# Fitting a nanobody to a barstar domain protein

The target was a protein from an unclassified Butyrivibrio that contains a barstar (barnase inhibitor) domain. The site lay mostly on its beta strands, a surface rich in aromatic and aliphatic side chains.

Target sequence: MTVISTIQRTTTRALNYCMSHEDQTMGQVFYIDLTGISSKEELQALLTKELPLPDYYGSNLDALYDVLTEQGEGWNLIFYNVTKITVDMENYLTKLQKMCKNAANECDNLQIRFFP

Starting nanobody: QVQLVETGGGLVQAGGSLRLSCAASGRTSIFPFMAWFRQAPGTEREFVALIHKVGIPNYADSVKGRFVISRDNDKNMAYLQMNSLKSEDTAIYYCGAKESTRSGLILNRNSYDYWGQGTQVTVSS

The predicted pose of the binder on its target:
């Protein structure tokens, strides 16, 4: 009997959010096409279309970090055509990549890759 | 009518290599995803590898580093190069193709719209 001690609740965001589950579902892979993304709103709409985000999703990078670290065990995200984002979005893309690196560092079984 | 035909299966010694091919016909457009699954006797058909139409692959953990999936969109072909074969790789290998660009659940066989008849791979020790 493995009762998952999933409820090691600390207030620090860096601890225990990405729980290892003996989950019955297979890992999931998501291919996310960044071609022509020209605003934060377009990016967030794309993410909502491609990822199984919760109804309460706040449509920002902090909200995405929370979802990835809370529910992203076993996920494999593949962002591609990264160089085809509009120039106005380059700083936001950098923030996205940094947040994804941080989330993947918190979770052994979360993979996020970016391809040109 | 879409058809997928696998070739290249056979008998090979452990440690050996084999290359599978999948030819898709009956359609002029490029499938967003093509994949290889395999089924050993008494088991469910399991994911091996997939490749997006832009050439980015994904692999099951059990084959990472040993298998390489590729595709030729002009010829509507997918390939599976299998190296360092093990006895547990023995199975019927199936080529699958998916019409939709949505990628959720693409590791699940039920996400794929078309399947070939399969080709037997047997790895002897």
């Amino acid at each position: 009997m493995t009762v998952i001690s999933t409820i090691q609740r600390t207030t620090t965001r860096a601890l225990n959010y990405c729980m290892s589950h003996e989950d019955q579902t297979m890992g999931q892979v998501f291919y996310i096409d960044l071609t022509g993304i020209s605003s934060k709103e377009e990016l967030q709409a794309l993410l909502t279309k491609e990822l199984p985000l919760p109804d309460y999703y706040g449509s920002n990078l902090d909200a995405l970090y929370d979802v990835l670290t809370e529910q992203g065990e076993g996920w494999n995200l593949i962002f591609y055509n990264v160089t085809k984002i509009t120039v106005d979005m380059e700083n936001y893309l950098t923030k996205l990549q940094k947040m994804c690196k941080n989330a993947a560092n918190e979770c052994d079984n979360l993979q996020i890759r970016f391809f040109p | 009518q879409v058809q997928l035909v696998e070739t290249g299966g056979g008998l090979v010694q452990a440690g050996g290599s084999l290359r599978l091919s999948c030819a898709a016909s009956g359609r002029t457009s490029i499938f967003p995803f093509m994949a290889w699954f395999r089924q050993a006797p008494g088991t469910e058909r399991e994911f091996v590898a997939l490749i997006h139409k832009v050439g980015i692959p994904n692999y099951a953990d059990s084959v990472k580093g040993r298998f390489v999936i590729s595709r030729d969109n002009d010829k509507n072909m997918a390939y599976l190069q299998m190296n360092s074969l093990k006895s547990e790789d023995t199975a019927i290998y199936y080529c699958g193709a998916k019409e939709s660009t949505r990628s959720g659940l693409i590791l699940n066989r039920n996400s794929y719209d078309y399947w070939g008849q399969g080709t037997q791979v047997t790895v002897s020790s």

Each round made one or two swaps in the parent sequence, the best nanobody so far. All structures and binding outcomes were computer predictions, with nothing measured. Residues are numbered sequentially along each chain, without an antibody numbering scheme.

## The surface around target Y31

Round 1 tried H52W/G104M. In the nanobody's CDR2 loop, H52 lay against target Y31 and Y80 and hydrogen-bonded to the latter, while G104 in CDR3 grazed target V29 and F30. Predicted binding trailed far behind that of the parent sequence. No reliable pose emerged. Tryptophan may have crowded the tyrosines, though neither swap was tested alone.

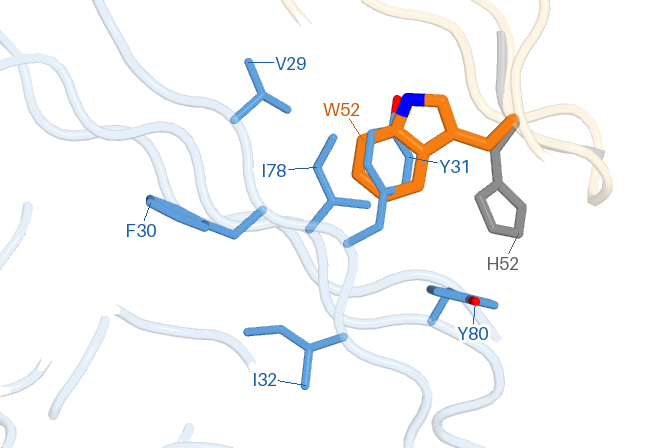
H52W laid onto the earlier pose near target Y31 and Y80, with the old side chain gray, the new one orange and target residues blue. The close-ups each come from a single predicted structure, whose polar contacts are dashed; the text goes by what most predictions agree on, which may be fewer bonds.

Round 2 made L50F/L107W, replacing leucines that touched target Y31 and target M26, G27 and V29, respectively. The parent sequence was predicted to remain much the better binder. The variant could not be placed with confidence, perhaps because the rings needed more room.

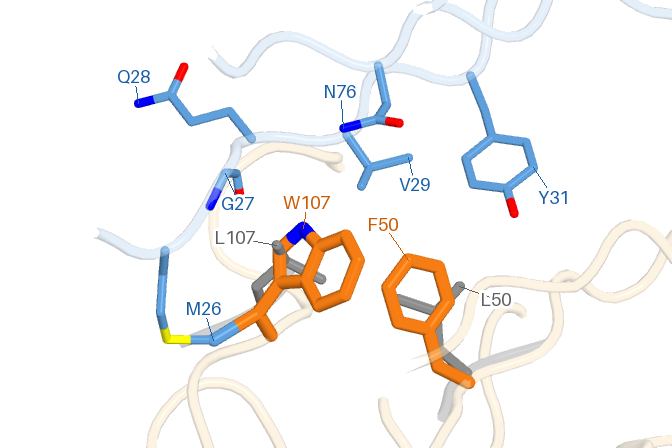
L50F/L107W beside target M26, G27, V29 and Y31.

Round 3 changed the same leucines with L50Y/L107T. In the modelled complex, this variant bound far less favorably. Its pose was also uncertain, and the ring at position 50, common to both rounds, was a plausible cause.

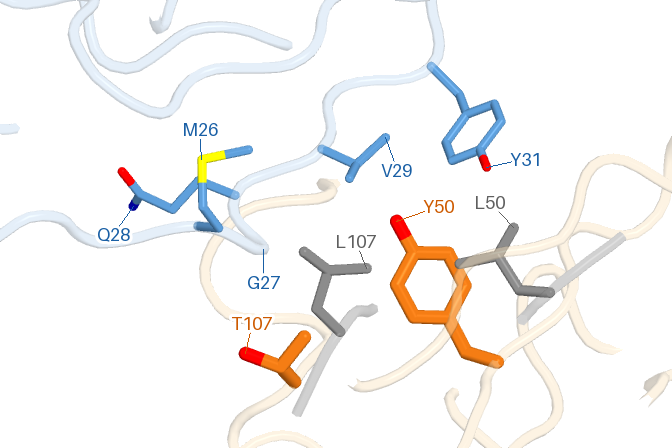
L50Y/L107T near target M26, V29 and Y31.

Round 4 tried I56V/R102M. I56 nestled against target Y31, I78, Y80 and F115, its backbone hydrogen-bonded to Y31, while R102 skimmed target K49 and E50. Computed binding deteriorated. There was no dependable pose, but the shorter valine may have covered that hydrophobic patch less fully.

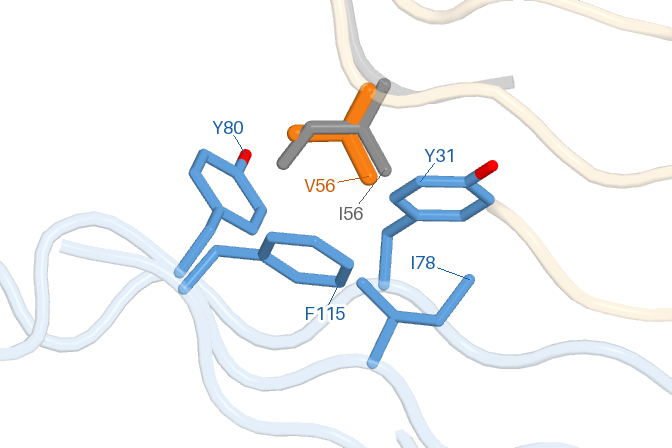
I56V among target Y31, I78, Y80 and F115.

Round 5 introduced N58V/T101S. N58 rested on target V29, and T101 had no lasting target contact. Predicted binding surpassed that of the parent sequence, and both swaps were carried forward. V58 reached target Y31 as well as V29, while S101 stayed uninvolved. A nonpolar side chain probably suited this surface, although the pair shared the credit.

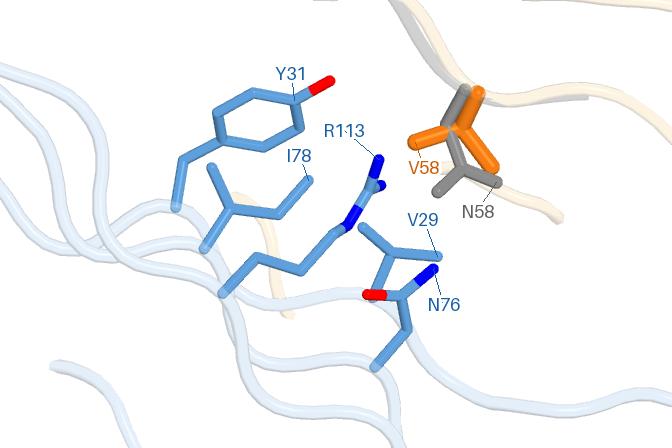
N58V beside target V29, Y31 and I78.

Round 6 tested I56F, where isoleucine now touched target Y31, I78 and F115. The parent sequence was expected to bind far better than this variant. No convincing pose formed, suggesting that the patch needed the right shape as well as hydrophobicity.

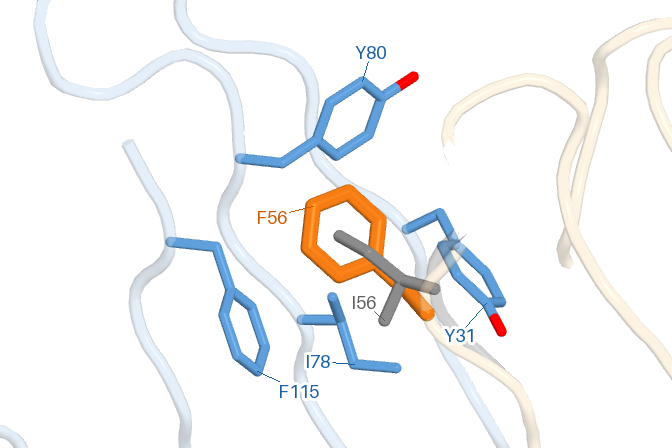
I56F facing target Y31, I78, Y80 and F115.

## CDR3 beside target F30

Round 7 made R102H/G104R. R102 brushed target K49, and G104 lightly met target Q28, V29 and F30. In the model, the variant bound about as favorably as the parent sequence, which was retained. H102 grazed target E50, while R104 lay against target F30 and P52 and hydrogen-bonded to the backbone of target L51. The cost of immobilizing a flexible arginine may have offset those contacts.

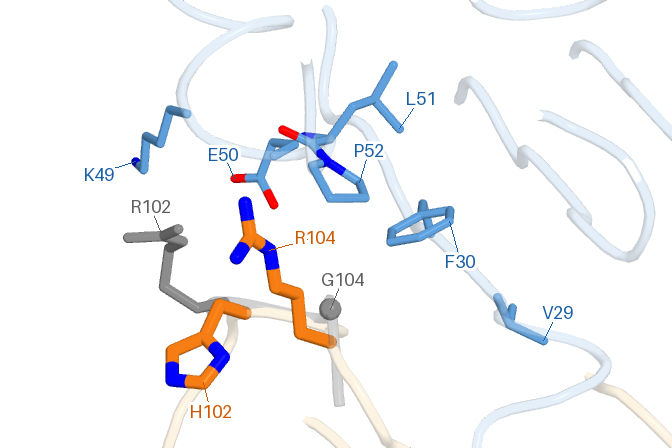
R102H/G104R near target F30, E50, L51 and P52.

Round 8 tried S103A. The serine sat against target F30 and Y31 and hydrogen-bonded to the Y31 backbone. Predicted binding weakened. Alanine made only glancing contact with target V29, F30 and Y31, so the missing hydroxyl had probably helped hold CDR3 against the strand.

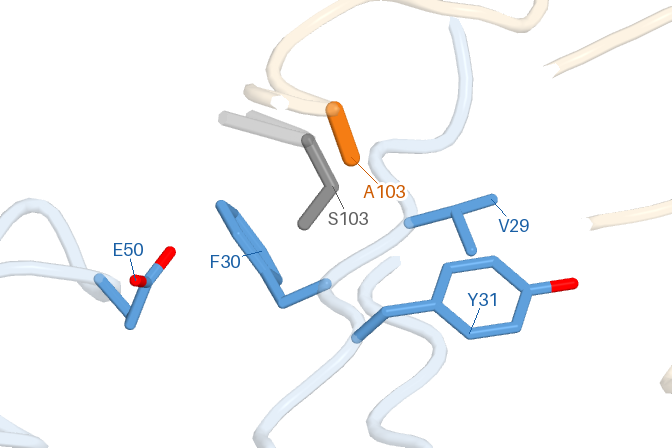
S103A beside target V29, F30 and Y31.

## The ring and backbone of target Y31

Round 9 tested L50H, replacing the leucine that leaned on target Y31. Computed binding fell far short of the parent sequence's. H50 touched target V29 and Y31 and even hydrogen-bonded to Y31, but nanobody V58 lost its contact with that tyrosine. The new bond probably did not repay the cost of burying a polar group.

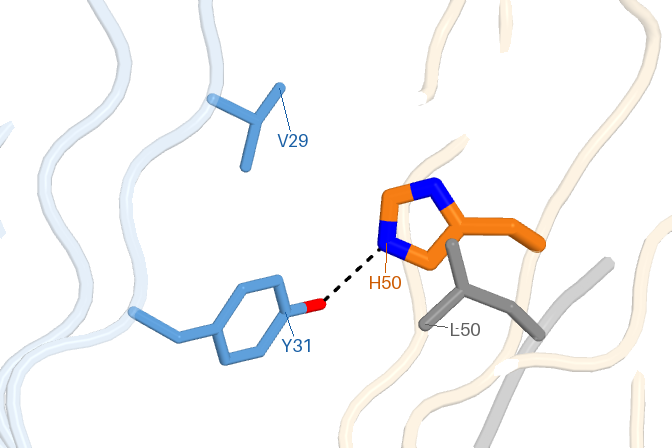
L50H next to target V29 and Y31.

Round 10 introduced R102Y/S103V, altering both the faint contact with target K49 and the serine bonded to the target Y31 backbone. The predictions left the parent sequence the better binder by far. The pose was unresolved. Valine's side chain cannot form that bond, a likely handicap, though the tyrosine may have contributed.

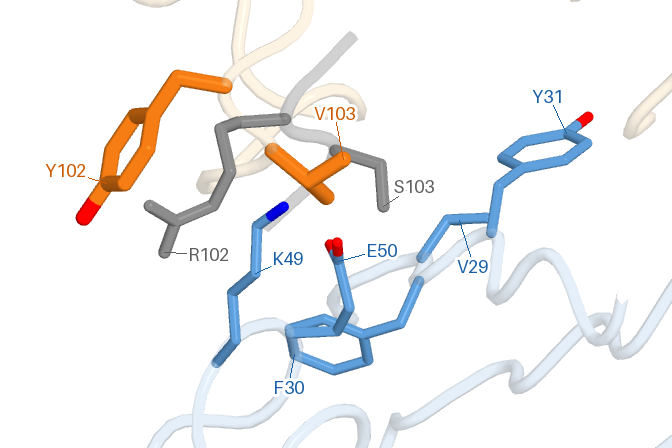
R102Y/S103V near target F30, Y31, K49 and E50.

Round 11 made I56N/P57F. I56 covered target Y31, I78 and F115, and P57 just reached target Y31 and R113. The modelled variant bound far less favorably. With no trustworthy pose, the cause stayed open: asparagine may have been too polar for the patch, or losing proline may have reshaped CDR2.

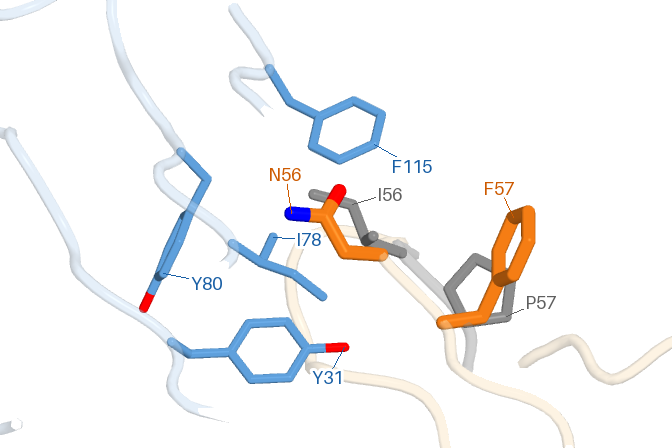
I56N/P57F beside target Y31, I78, Y80 and F115.

## The rim, from target M26 to Y80

Round 12 tried L107V, where leucine now contacted target G27 and V29. Predicted binding improved, and the swap joined the parent sequence. V107 settled against target M26, and nanobody L105 gained contact with target Q28. The shorter side chain may have let CDR3 sit more snugly.

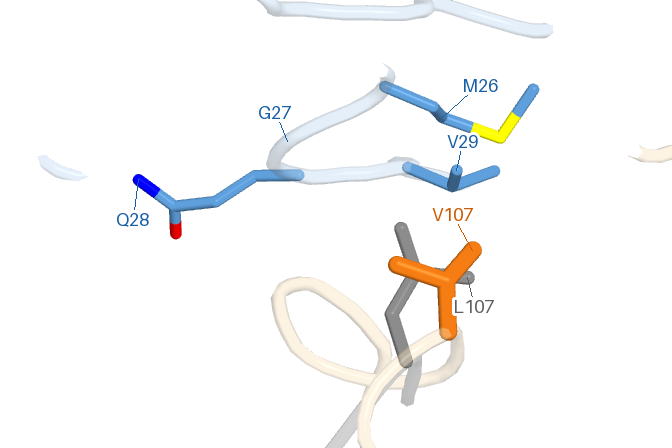
L107V alongside target M26, G27, Q28 and V29.

Round 13 tested V54S/S103N. V54 touched target Y80, while S103 touched target F30 and bonded to the target Y31 backbone. Computed binding exceeded that of the parent sequence, and both swaps were kept. S54 stayed on target Y80. N103 lay against target F30 and Y31, preserved the backbone bond and added a hydrogen bond to target E50, although nanobody V58 lost touch with Y31. The amide's longer reach plausibly helped, but neither swap was isolated.

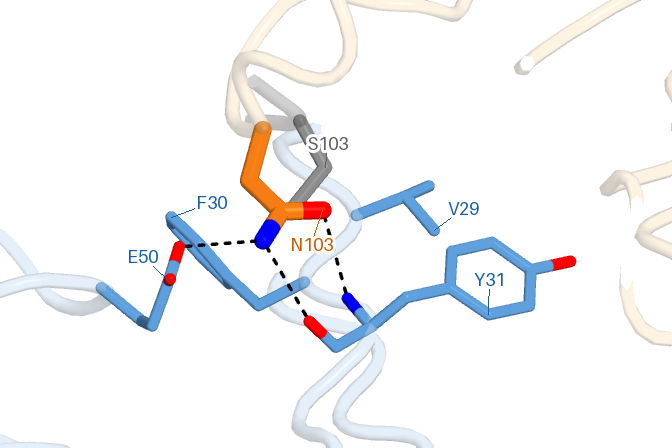
S103N with target F30, Y31 and E50.

Round 14 made H52Y/G104S. H52 rested on target Y31 and Y80, and G104 by now shared a backbone-to-backbone hydrogen bond with target V29. The parent sequence was predicted to stay far ahead as a binder. The variant had no clear pose. As in round 1, a larger ring at 52 may have clashed, though both rounds also removed the flexible glycine.

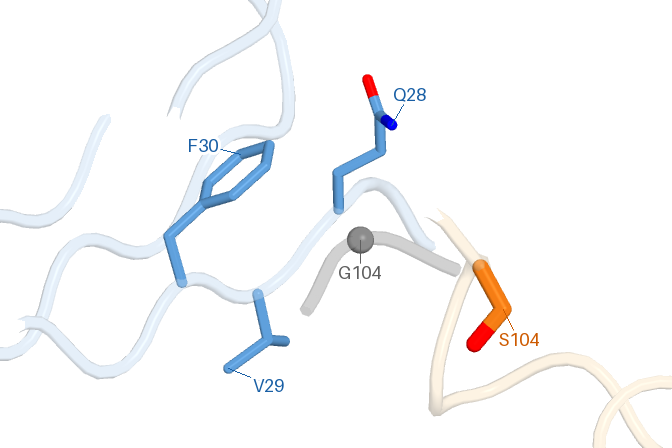
G104S laid onto the earlier pose near target Q28, V29 and F30.

Round 15 tried S54Y at the serine touching target Y80. In the modelled complex, the variant bound much less favorably. Y54 still met target Y80, so the contacts did not explain the drop.

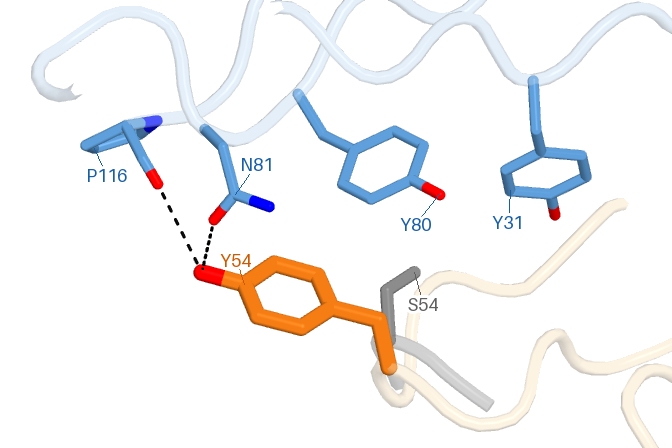
S54Y near target Y31, Y80, N81 and P116.

Round 16 introduced L50E/V107A, changing the residues on target Y31 and M26, respectively. Predicted binding deteriorated sharply. A107 still touched target M26, but the new glutamate made no stable contact. Nanobody I106 shifted from target Y31 to Q28, which gained a hydrogen bond with the nanobody's G104 backbone and lost contact with its L105. Placing a charge where leucine had covered a ring was the likelier problem, though the swaps were not separated.

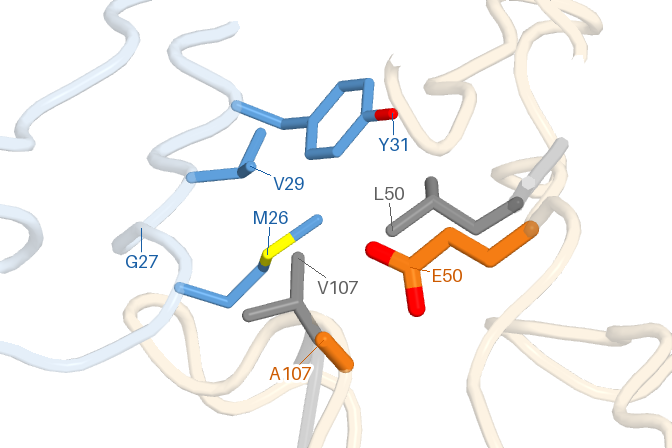
L50E/V107A beside target M26, V29 and Y31.

## What this target wants from a binder

The best design came from round 13 and carried V54S/N58V/T101S/S103N/L107V. It was predicted to bind far better than the starting nanobody, with a confidently modelled interface.

Final sequence: QVQLVETGGGLVQAGGSLRLSCAASGRTSIFPFMAWFRQAPGTEREFVALIHKSGIPVYADSVKGRFVISRDNDKNMAYLQMNSLKSEDTAIYYCGAKESSRNGLIVNRNSYDYWGQGTQVTVSS

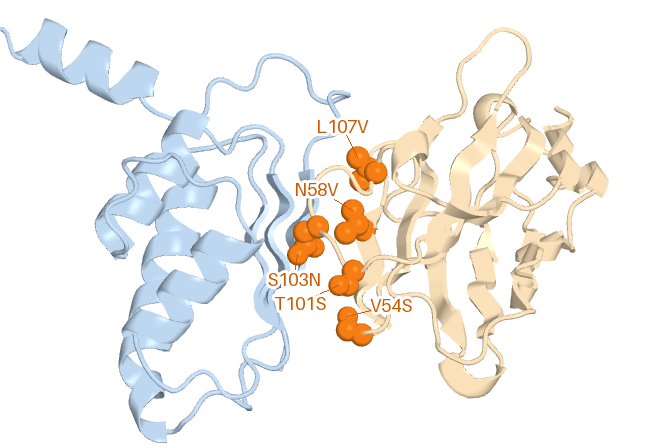
The final complex, with the target pale blue, the nanobody pale orange and side chains that differ from the start as orange spheres.

The predictions favored surrounding target Y31 with nanobody F33, L50, H52, I56 and I106. Leucine worked best at 50, and isoleucine at 56, where it also covered target I78, Y80 and F115. Compact residues suited the edges: serine at 54 on target Y80, valine at 58 on target V29 and valine at 107 on target M26.

Along the target's strand, they favored a hydrogen-bonding side chain at nanobody position 103, where asparagine reached both the target Y31 backbone and target E50. Next to it, nanobody G104 paired with the backbone of target V29.

The clearest things to avoid, from single swaps, were histidine at 50, tyrosine at 54, phenylalanine at 56 and alanine at 103. Paired swaps also cautioned against large rings at 50 or 52, glutamate at 50, and valine or asparagine at 56. Extra contacts alone did not guarantee better predicted binding.